# Nanobody variants against the Filifactor protease Prp

The target was the ribosomal processing cysteine protease Prp from Filifactor, and the sequence used may represent a single domain. The site combined a helical face with a neighbouring loop and strands, and the binder was a 114-residue nanobody. Nothing here was measured: every structure and outcome is a prediction.

Target sequence: MTKISIIDNHVSKKLQISLEGHSGYADAGEDIVCSAISVLSQAIFNGITEVLKYDISYKVQDGYFYFEIPDSMLKQDSRVKALLDTFVLNLKDLEIQYKDYIKLCIEEVH

Starting nanobody: QVQLVESGGGLVQAEGSLRLSCLVSGDYDISDTMGWYRQAPGKQREFVARINPFGIISYADSVRGRFTISKDNSKKTLYLQMGSLQPEDTAVYYCRLFGLDDYWGQGTQVTVSS

This is the structural model for those sequences.
């Protein structure tokens, strides 16, 4: 199961995104669920960093991807919000299609 | 601990070329973004080029087509091939490695004379 966490952290004033684990849908190299999540998350990350030219904190490891978006960036640039809304929209759709393989948690921290 | 050491800077005439190297030492994350930045006297440090964790290369508009960034993971070295150099390219050039942590080299001076 791939766990996807999106935390709107009001203490640190950033949106924190983490993706971890394997979906268990199929073997590595044949897992269309893992591939869909990887392409979507990389597209959003690259949109922010390479198209919009922002530097953001992140970590990439085998089976783990984390990045964070400062609240100030979201407030000042509606294009960043549009990318993140697109990300969430597609993650919710994937979770519905592959409910036994994807867990999406969206939370706020005060 | 990670250290970045730039080399290859110097004095060159306009339209000339230089190749900068950045040697990375220590226990670093090969997935971190590696890039070049520069700071001219009296100006803020500015982006030049980078390679992101997924292999996408980006350039500042002012250097696109003239500069080429590359890396050799076996040598732990980041390169910047600079061509068609102009006096406006005169700056201290810094190597950067960042992800969760943010590391900078000490810089190497590039001076382009007319």
């Amino acid at each position: 199961m791939t766990k996807i966490s999106i935390i709107d952290n009001h203490v640190s004033k950033k949106l924190q995104i983490s993706l971890e684990g394997h979906s268990g849908y199929a073997d590595a190299g044949e897992d269309i669920v893992c591939s869909a999540i990887s392409v979507l998350s990389q597209a959003i990350f690259n949109g922010i960093t390479e198209v919009l030219k922002y530097d953001i904190s992140y970590k990439v490891q085998d089976g783990y991807f984390y990045f964070e978006i400062p609240d100030s960036m979201l407030k000042q640039d509606s294009r960043v919000k549009a990318l993140l809304d697109t990300f969430v929209l597609n993650l919710k759709d994937l979770e519905i299609q592959y409910k036994d393989y994807i867990k999406l948690c969206i939370e706020e921290v005060h | 601990q990670v250290q970045l050491v730039e080399s290859g800077g110097g004095l060159v005439q306009a339209e000339g070329s230089l190749r900068l190297s950045c040697l990375v030492s220590g226990d670093y994350d090969i997935s971190d973004t590696m890039g070049w930045y520069r700071q001219a006297p009296g100006k803020q440090r500015e982006f030049v080029a980078r390679i992101n964790p997924f292999g996408i290369i980006s350039y500042a508009d002012s250097v696109r087509g003239r500069f080429t960034i590359s890396k050799d993971n076996s040598k732990k070295t980041l390169y910047l091939q600079m061509g068609s150099l102009q006096p406006e390219d005169t700056a201290v050039y810094y190597c950067r490695l960042f992800g969760l942590d943010d590391y900078w080299g000490q810089g190497t001076q590039v001076t382009v004379s007319s």

Numbering is sequential along each chain rather than following an antibody scheme. Target residues are labelled as such, and all others belong to the nanobody.

In the starting model, CDR2 covered the helical face, with Pro53 and Phe54 against target Phe45, and Arg50, Asn52 and Ser58 around target Glu50. Thr33 of CDR1 and the CDR3 backbone hydrogen-bonded to target Tyr58, while Arg50 and Arg96 formed salt bridges with target Asp55. Each variant was built from and compared with the reference, the best design up to that point.

## 1. Thr33Lys and Leu100Ser

With Thr33Lys and Leu100Ser, predicted affinity fell sharply, and no reliable binding mode emerged. Thr33 had hydrogen-bonded to target Tyr58, and Leu100 had rested against target Tyr58, Lys59 and Tyr66. Lysine may have been too long and serine too small and polar, but their effects could not be separated.

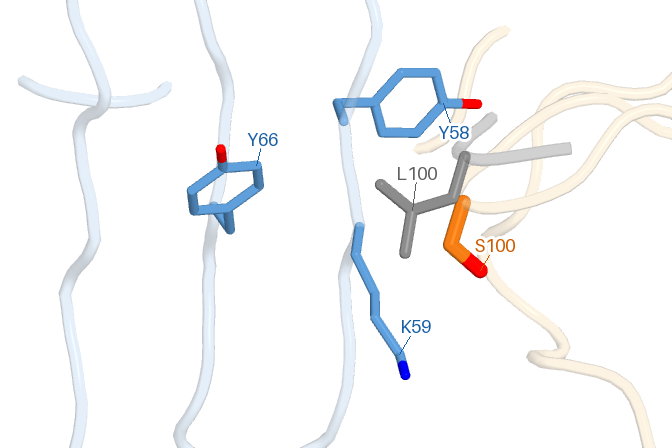
Leu100Ser beside target Tyr58, Lys59 and Tyr66, with the old side chain gray, the new one orange and target residues blue. Only one of the repeated predictions is pictured each time, with dashes for its possible hydrogen bonds; the text follows the consensus of the predictions, so the two can differ.

## 2. Ser31Thr, Pro53Leu and Ile56Val

Ser31Thr, Pro53Leu and Ile56Val together underperformed in silico. Thr31 kept the backbone hydrogen bond to target Tyr58, and Leu53 additionally reached target Phe65. The shorter Val56 lost target Asn46, which Phe54 picked up. Elsewhere, Asp29 lost its salt bridge with target Lys59 and Leu100 left both target tyrosines, suggesting a less favorable fit along the strand.

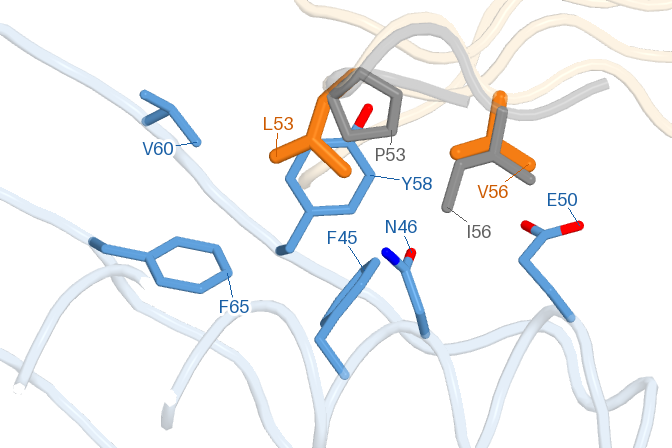
Pro53Leu and Ile56Val with target Phe45, Asn46, Glu50, Tyr58, Val60 and Phe65.

## 3. Ile56Leu and Arg96Gly

The variant carrying Ile56Leu and Arg96Gly fell far below the reference in predicted affinity and could not be placed with confidence. Glycine removed the charge that had paired with target Asp55, a plausible cost. Leucine also altered the shape lying against target Asn46 and Glu50, so either change could have mattered.

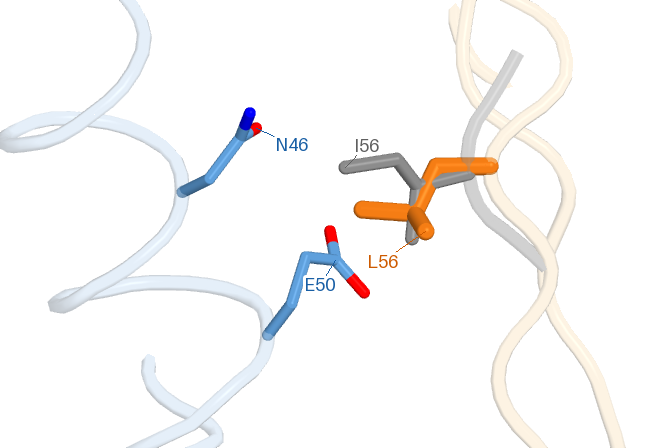
Ile56Leu near target Asn46 and Glu50, with the variant laid onto the reference pose.

## 4. Ile30Ser and Leu100Met

Predicted affinity rose with Ile30Ser and Leu100Met, and this variant became the reference. Position 30 made no persistent target contact before or after. Met100 preserved leucine's contacts, including the backbone pairing with target Tyr58, and added target Ser57, while Ser31 gained a hydrogen bond to the backbone of target Val60. Flexible, unbranched methionine may have followed the strand surface better, although it was not tested alone.

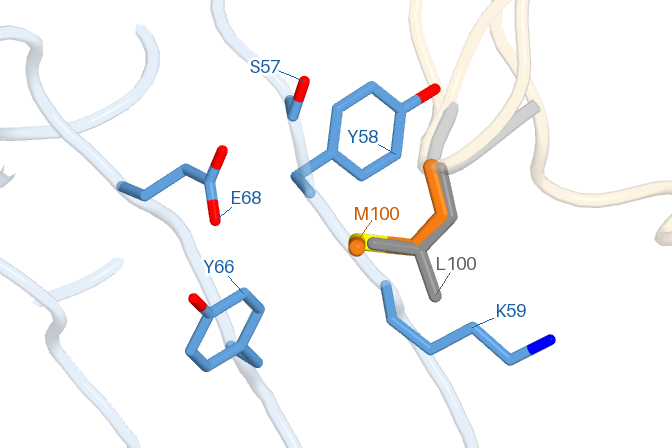
Leu100Met with target Ser57, Tyr58, Lys59, Tyr66 and Glu68.

## 5. Phe54Thr and Ile56Val

Combining Phe54Thr with Ile56Val lowered predicted affinity steeply and left the pose uncertain. Phe54 had covered target Gln42, Phe45, Val60 and Phe65, a largely hydrophobic patch that a small polar threonine would be unlikely to fill. Valine also trimmed the side chain facing target Asn46 and Glu50.

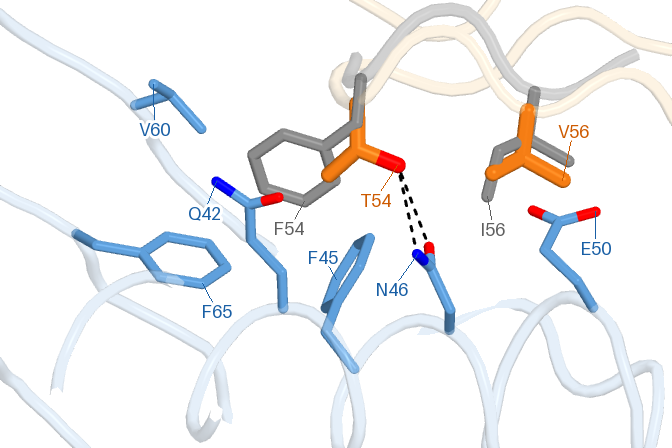
Phe54Thr and Ile56Val with target Gln42, Phe45, Asn46, Glu50, Val60 and Phe65.

## 6. Asp29Gly and Asn52Val

Asp29Gly with Asn52Val underperformed badly in silico. Asp29 had only grazed the target in this reference, and glycine made no lasting contact. Val52 still touched target Glu50, but lacked the amide that had hydrogen-bonded to it and to target Asn46, the likelier cost. At target Val60, Ser31 traded its hydrogen bond for simple contact and Pro53 lost touch.

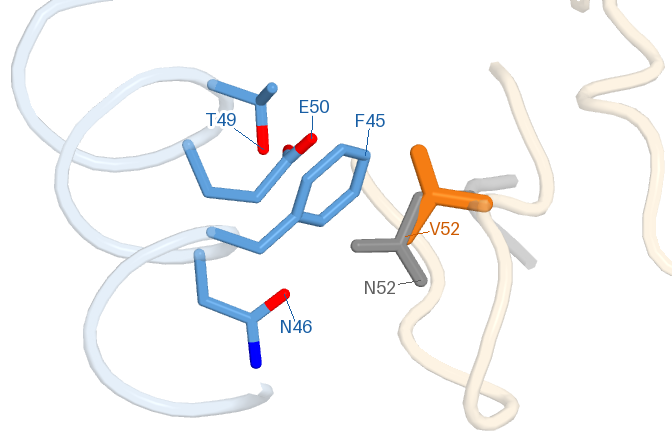
Asn52Val with target Phe45, Asn46, Thr49 and Glu50.

## 7. Ile56Pro and Phe98Tyr

A large drop in predicted affinity followed Ile56Pro and Phe98Tyr, with no dependable pose. Ile56 had lain against the target helix, and proline may have distorted the CDR2 backbone there. Tyrosine added a hydroxyl to a ring that had sat against target Asp55 and Ile56, with unknown effect.

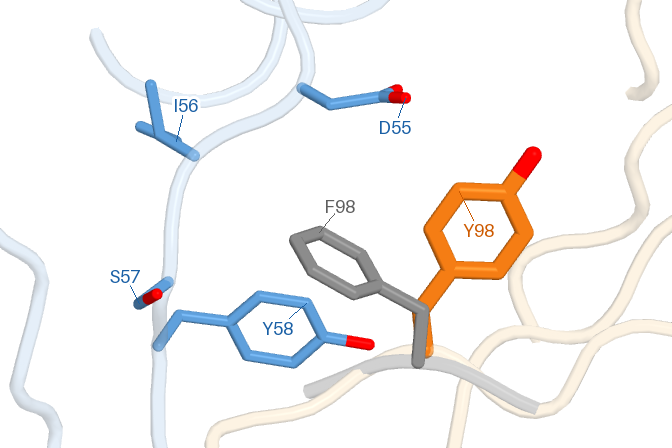
Phe98Tyr near target Asp55, Ile56, Ser57 and Tyr58, with the variant laid onto the reference pose.

## 8. Phe54Ile

Phe54Ile alone caused predicted affinity to fall sharply, and the model no longer settled on a complex. Since isoleucine is also hydrophobic, the patch around target Phe45 and Phe65 probably needed the size and flat shape of the ring as well.

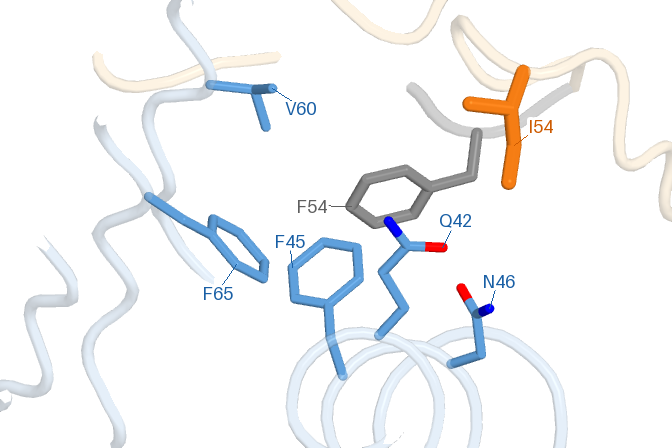
Phe54Ile near target Gln42, Phe45, Asn46, Val60 and Phe65, with the variant laid onto the reference pose.

## 9. Asp29Lys, Pro53Asn and Phe98Tyr

Asp29Lys, Pro53Asn and Phe98Tyr left the design far behind in silico, without a trustworthy pose. Lys29 put a positive charge near target Lys59, and Asn53 put a polar group where proline had met target Phe45, Tyr58 and Val60. Both were plausible liabilities, and the role of Tyr98 beside the target loop remained unresolved.

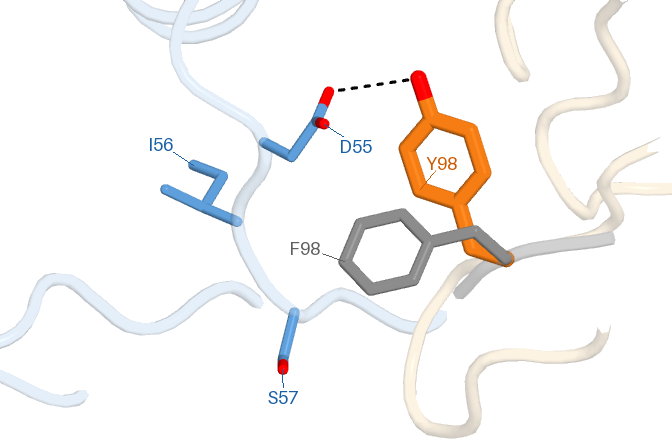
Phe98Tyr with target Asp55, Ile56 and Ser57.

## 10. Thr33Val and Phe54Tyr

Predicted affinity dropped heavily with Thr33Val and Phe54Tyr, and the placement became unreliable. Valine lacked the hydroxyl that threonine offered target Tyr58, while tyrosine brought one into the hydrophobic patch. The pair did not reveal how much each contributed.

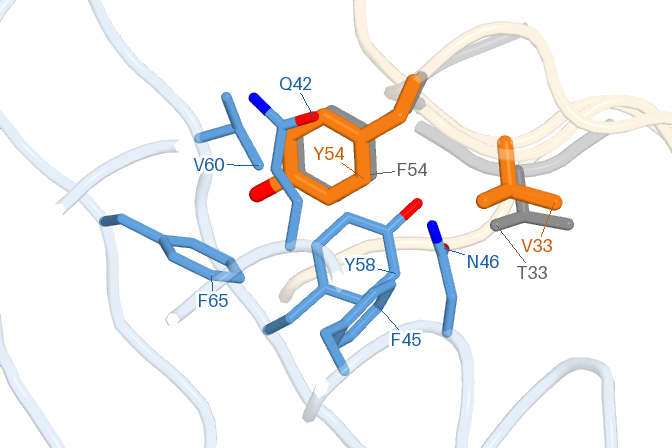
Phe54Tyr and Thr33Val with target Gln42, Phe45, Asn46, Tyr58, Val60 and Phe65.

## 11. Arg50Phe

On its own, Arg50Phe underperformed by a wide margin in silico and yielded no convincing complex. Arginine had formed salt bridges with target Glu50 and Asp55 and a hydrogen bond to the backbone of target Thr49. A neutral ring could supply none of these, suggesting that this acidic area favored a positive partner.

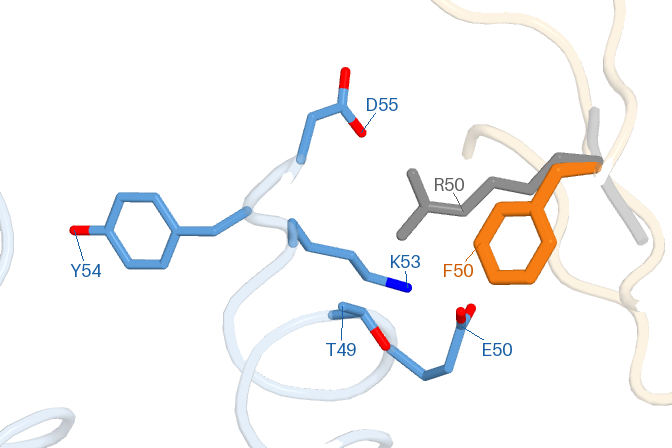
Arg50Phe near target Thr49, Glu50, Lys53, Tyr54 and Asp55, with the variant laid onto the reference pose.

## 12. Pro53Leu and Phe98Leu

Pairing Pro53Leu with Phe98Leu sharply reduced predicted affinity and left the binding mode undefined. Leu53 had been accommodated near target Phe45 in variant 2, though that design also underperformed. Losing the ring beside target Asp55 and Ile56 may have added to the cost.

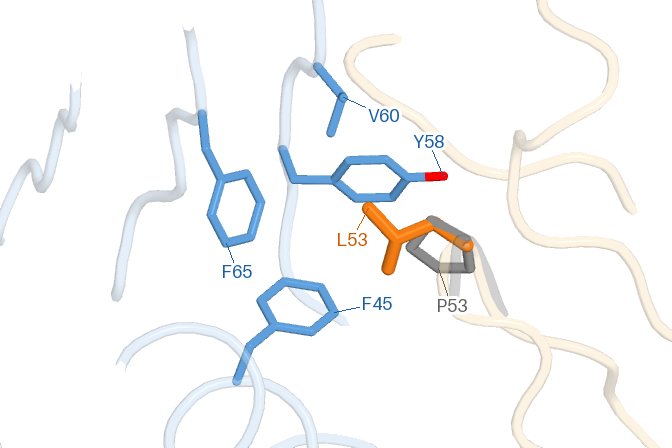
Pro53Leu with target Phe45, Tyr58, Val60 and Phe65.

## 13. Phe98Arg

Phe98Arg outperformed the reference in silico and replaced it. Where phenylalanine had rested against the target loop, arginine formed a salt bridge with target Asp55 and a hydrogen bond with target Ser57, keeping the backbone bond to target Tyr58. This polar match apparently outweighed several costs. Arg50 lost target Asp55 and sat near the like-charged target Lys53, Asp102 came near target Asp55, and Ser31 exchanged its hydrogen bonds for contact with target Val60.

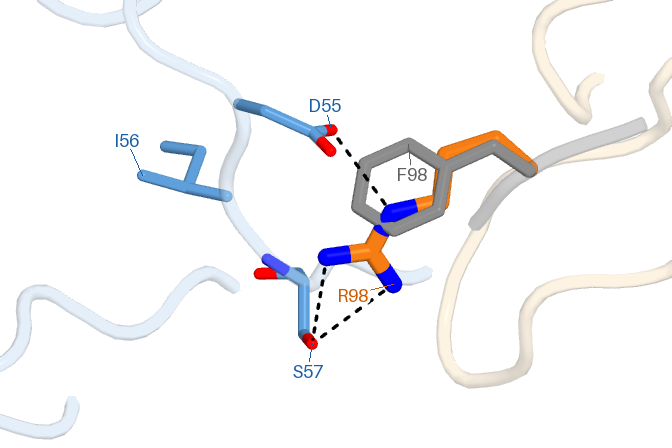
Phe98Arg with target Asp55, Ile56 and Ser57.

## 14. Asp32Gly and Met100Val

Predicted affinity fell a long way with Asp32Gly and Met100Val. Position 32 only brushed target Tyr58 in either form. Val100 kept the backbone pairing and added a backbone hydrogen bond to target Ser57, but its packing shrank to target Lys59 alone, and Arg98 lost its hydrogen bond to target Ser57. Valine was probably too short, though glycine may also have loosened CDR1.

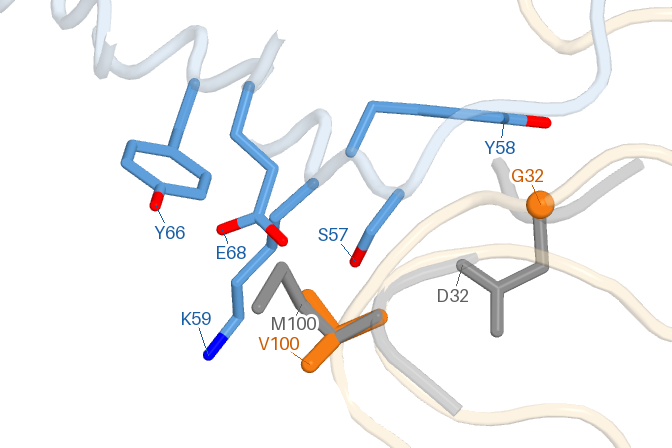
Met100Val and Asp32Gly with target Ser57, Tyr58, Lys59, Tyr66 and Glu68.

## 15. Thr33Asp, Pro53Leu and Met100Leu

The combination of Thr33Asp, Pro53Leu and Met100Leu greatly underperformed in silico, with no credible placement. Each leucine had appeared in an earlier modelled complex, which cast suspicion on the new charge beside target Tyr58. However, replacing Pro53 and giving up methionine's reach to target Ser57 could also have contributed.

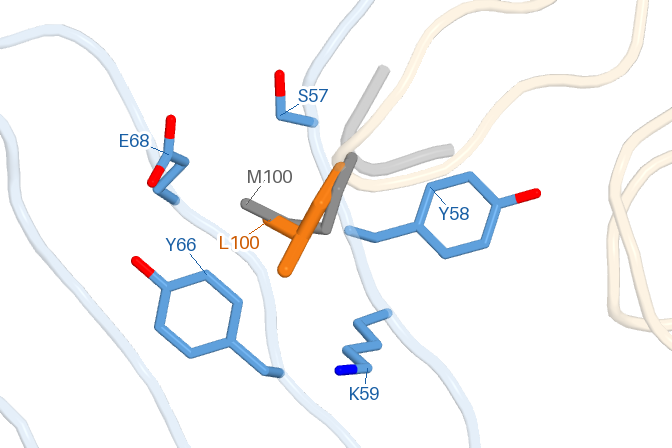
Met100Leu with target Ser57, Tyr58, Lys59, Tyr66 and Glu68.

## 16. Ser31Val, Thr33Val and Arg50Lys

Ser31Val, Thr33Val and Arg50Lys left predicted affinity essentially unchanged, and the reference was retained. Val31 lost contact with target Val60, and Val33 leaned against target Tyr58 instead of hydrogen-bonding to it. Lys50 kept the salt bridge with target Glu50, losing both the bond to target Thr49 and the close approach to target Lys53. Relief of that repulsion may have offset the losses.

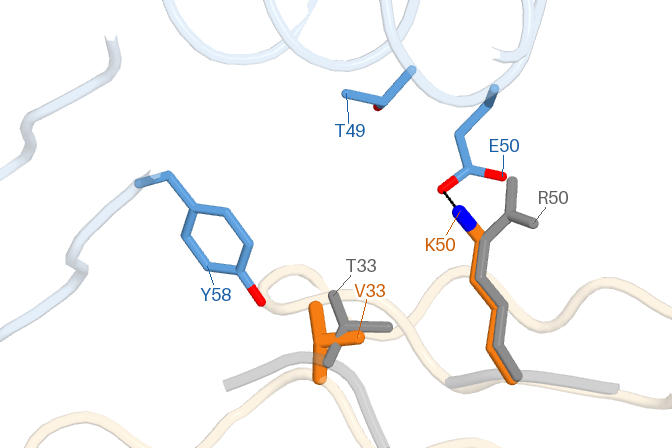
Arg50Lys and Thr33Val with target Thr49, Glu50 and Tyr58.

## 17. Phe54Tyr

With Phe54Tyr as the only change, predicted affinity fell. The ring still met target Gln42 and Phe45, but no longer target Val60 or Phe65. The hydroxyl was presumably unwelcome at the hydrophobic end of the patch.

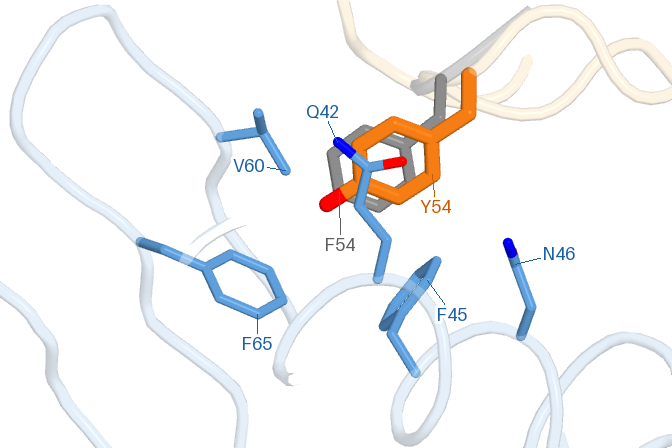
Phe54Tyr with target Gln42, Phe45, Asn46, Val60 and Phe65.

## 18. Ser31Val, Asp32Leu and Arg50Lys

Ser31Val, Asp32Leu and Arg50Lys raised predicted affinity, making this variant the reference. Val31 lay against target Val60 and paired with its backbone, Ser30 engaged target Lys59 and Val60, and the Asp29 backbone hydrogen-bonded to target Gln61. Lys50 again held target Glu50 while avoiding target Lys53, though Ile56 lost target Glu50.

Unlike variant 16, this design kept Thr33 and carried Leu32, so either difference could explain the gain. Leu32 hardly touched the target, and any benefit from it was probably indirect, through the shape of CDR1.

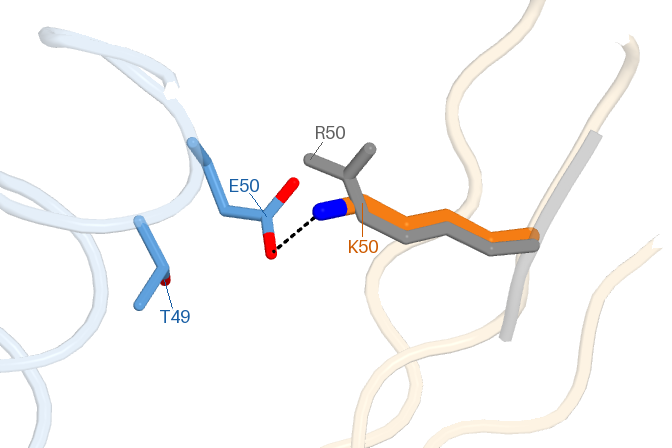
Arg50Lys with target Thr49 and Glu50.

## The final design and what the target favors

Variant 18 was the best design overall, carrying Ile30Ser, Ser31Val, Asp32Leu, Arg50Lys, Phe98Arg and Leu100Met. It far outperformed the starting nanobody in silico, and its interface was predicted with confidence.

Final nanobody: QVQLVESGGGLVQAEGSLRLSCLVSGDYDSVLTMGWYRQAPGKQREFVAKINPFGIISYADSVRGRFTISKDNSKKTLYLQMGSLQPEDTAVYYCRLRGMDDYWGQGTQVTVSS

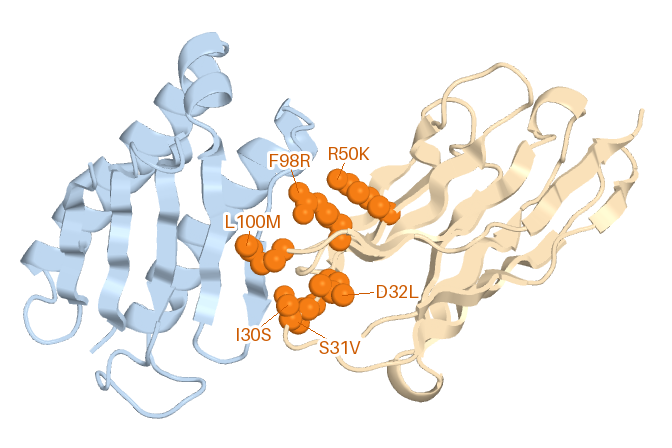
The final complex, with the target pale blue, the nanobody pale orange and side chains that differ from the start as orange spheres.

At the hydrophobic patch around target Phe45, Val60 and Phe65, the predictions favored Phe54, with Pro53 beside it. On the acidic side they favored positive charge: Lys50 or Arg50 for target Glu50, and Arg98 alongside Arg96 for target Asp55. Hydrogen bonds from Asn52 and Ser58 completed the contact with the helix.

Along the strand from target Tyr58 to Gln61, the predictions favored backbone pairing from CDR1 and CDR3, supported by Val31, Thr33 and a long hydrophobic side chain such as Met100. Valine at 33 was tolerated in one combination.

The clearest changes to avoid, each tested alone, were isoleucine or tyrosine at 54 and phenylalanine at 50. The predictions also disfavored short side chains at 100, charge at 33 and replacement of Asn52, Pro53, Ile56 or Arg96, although that evidence came only from combined changes.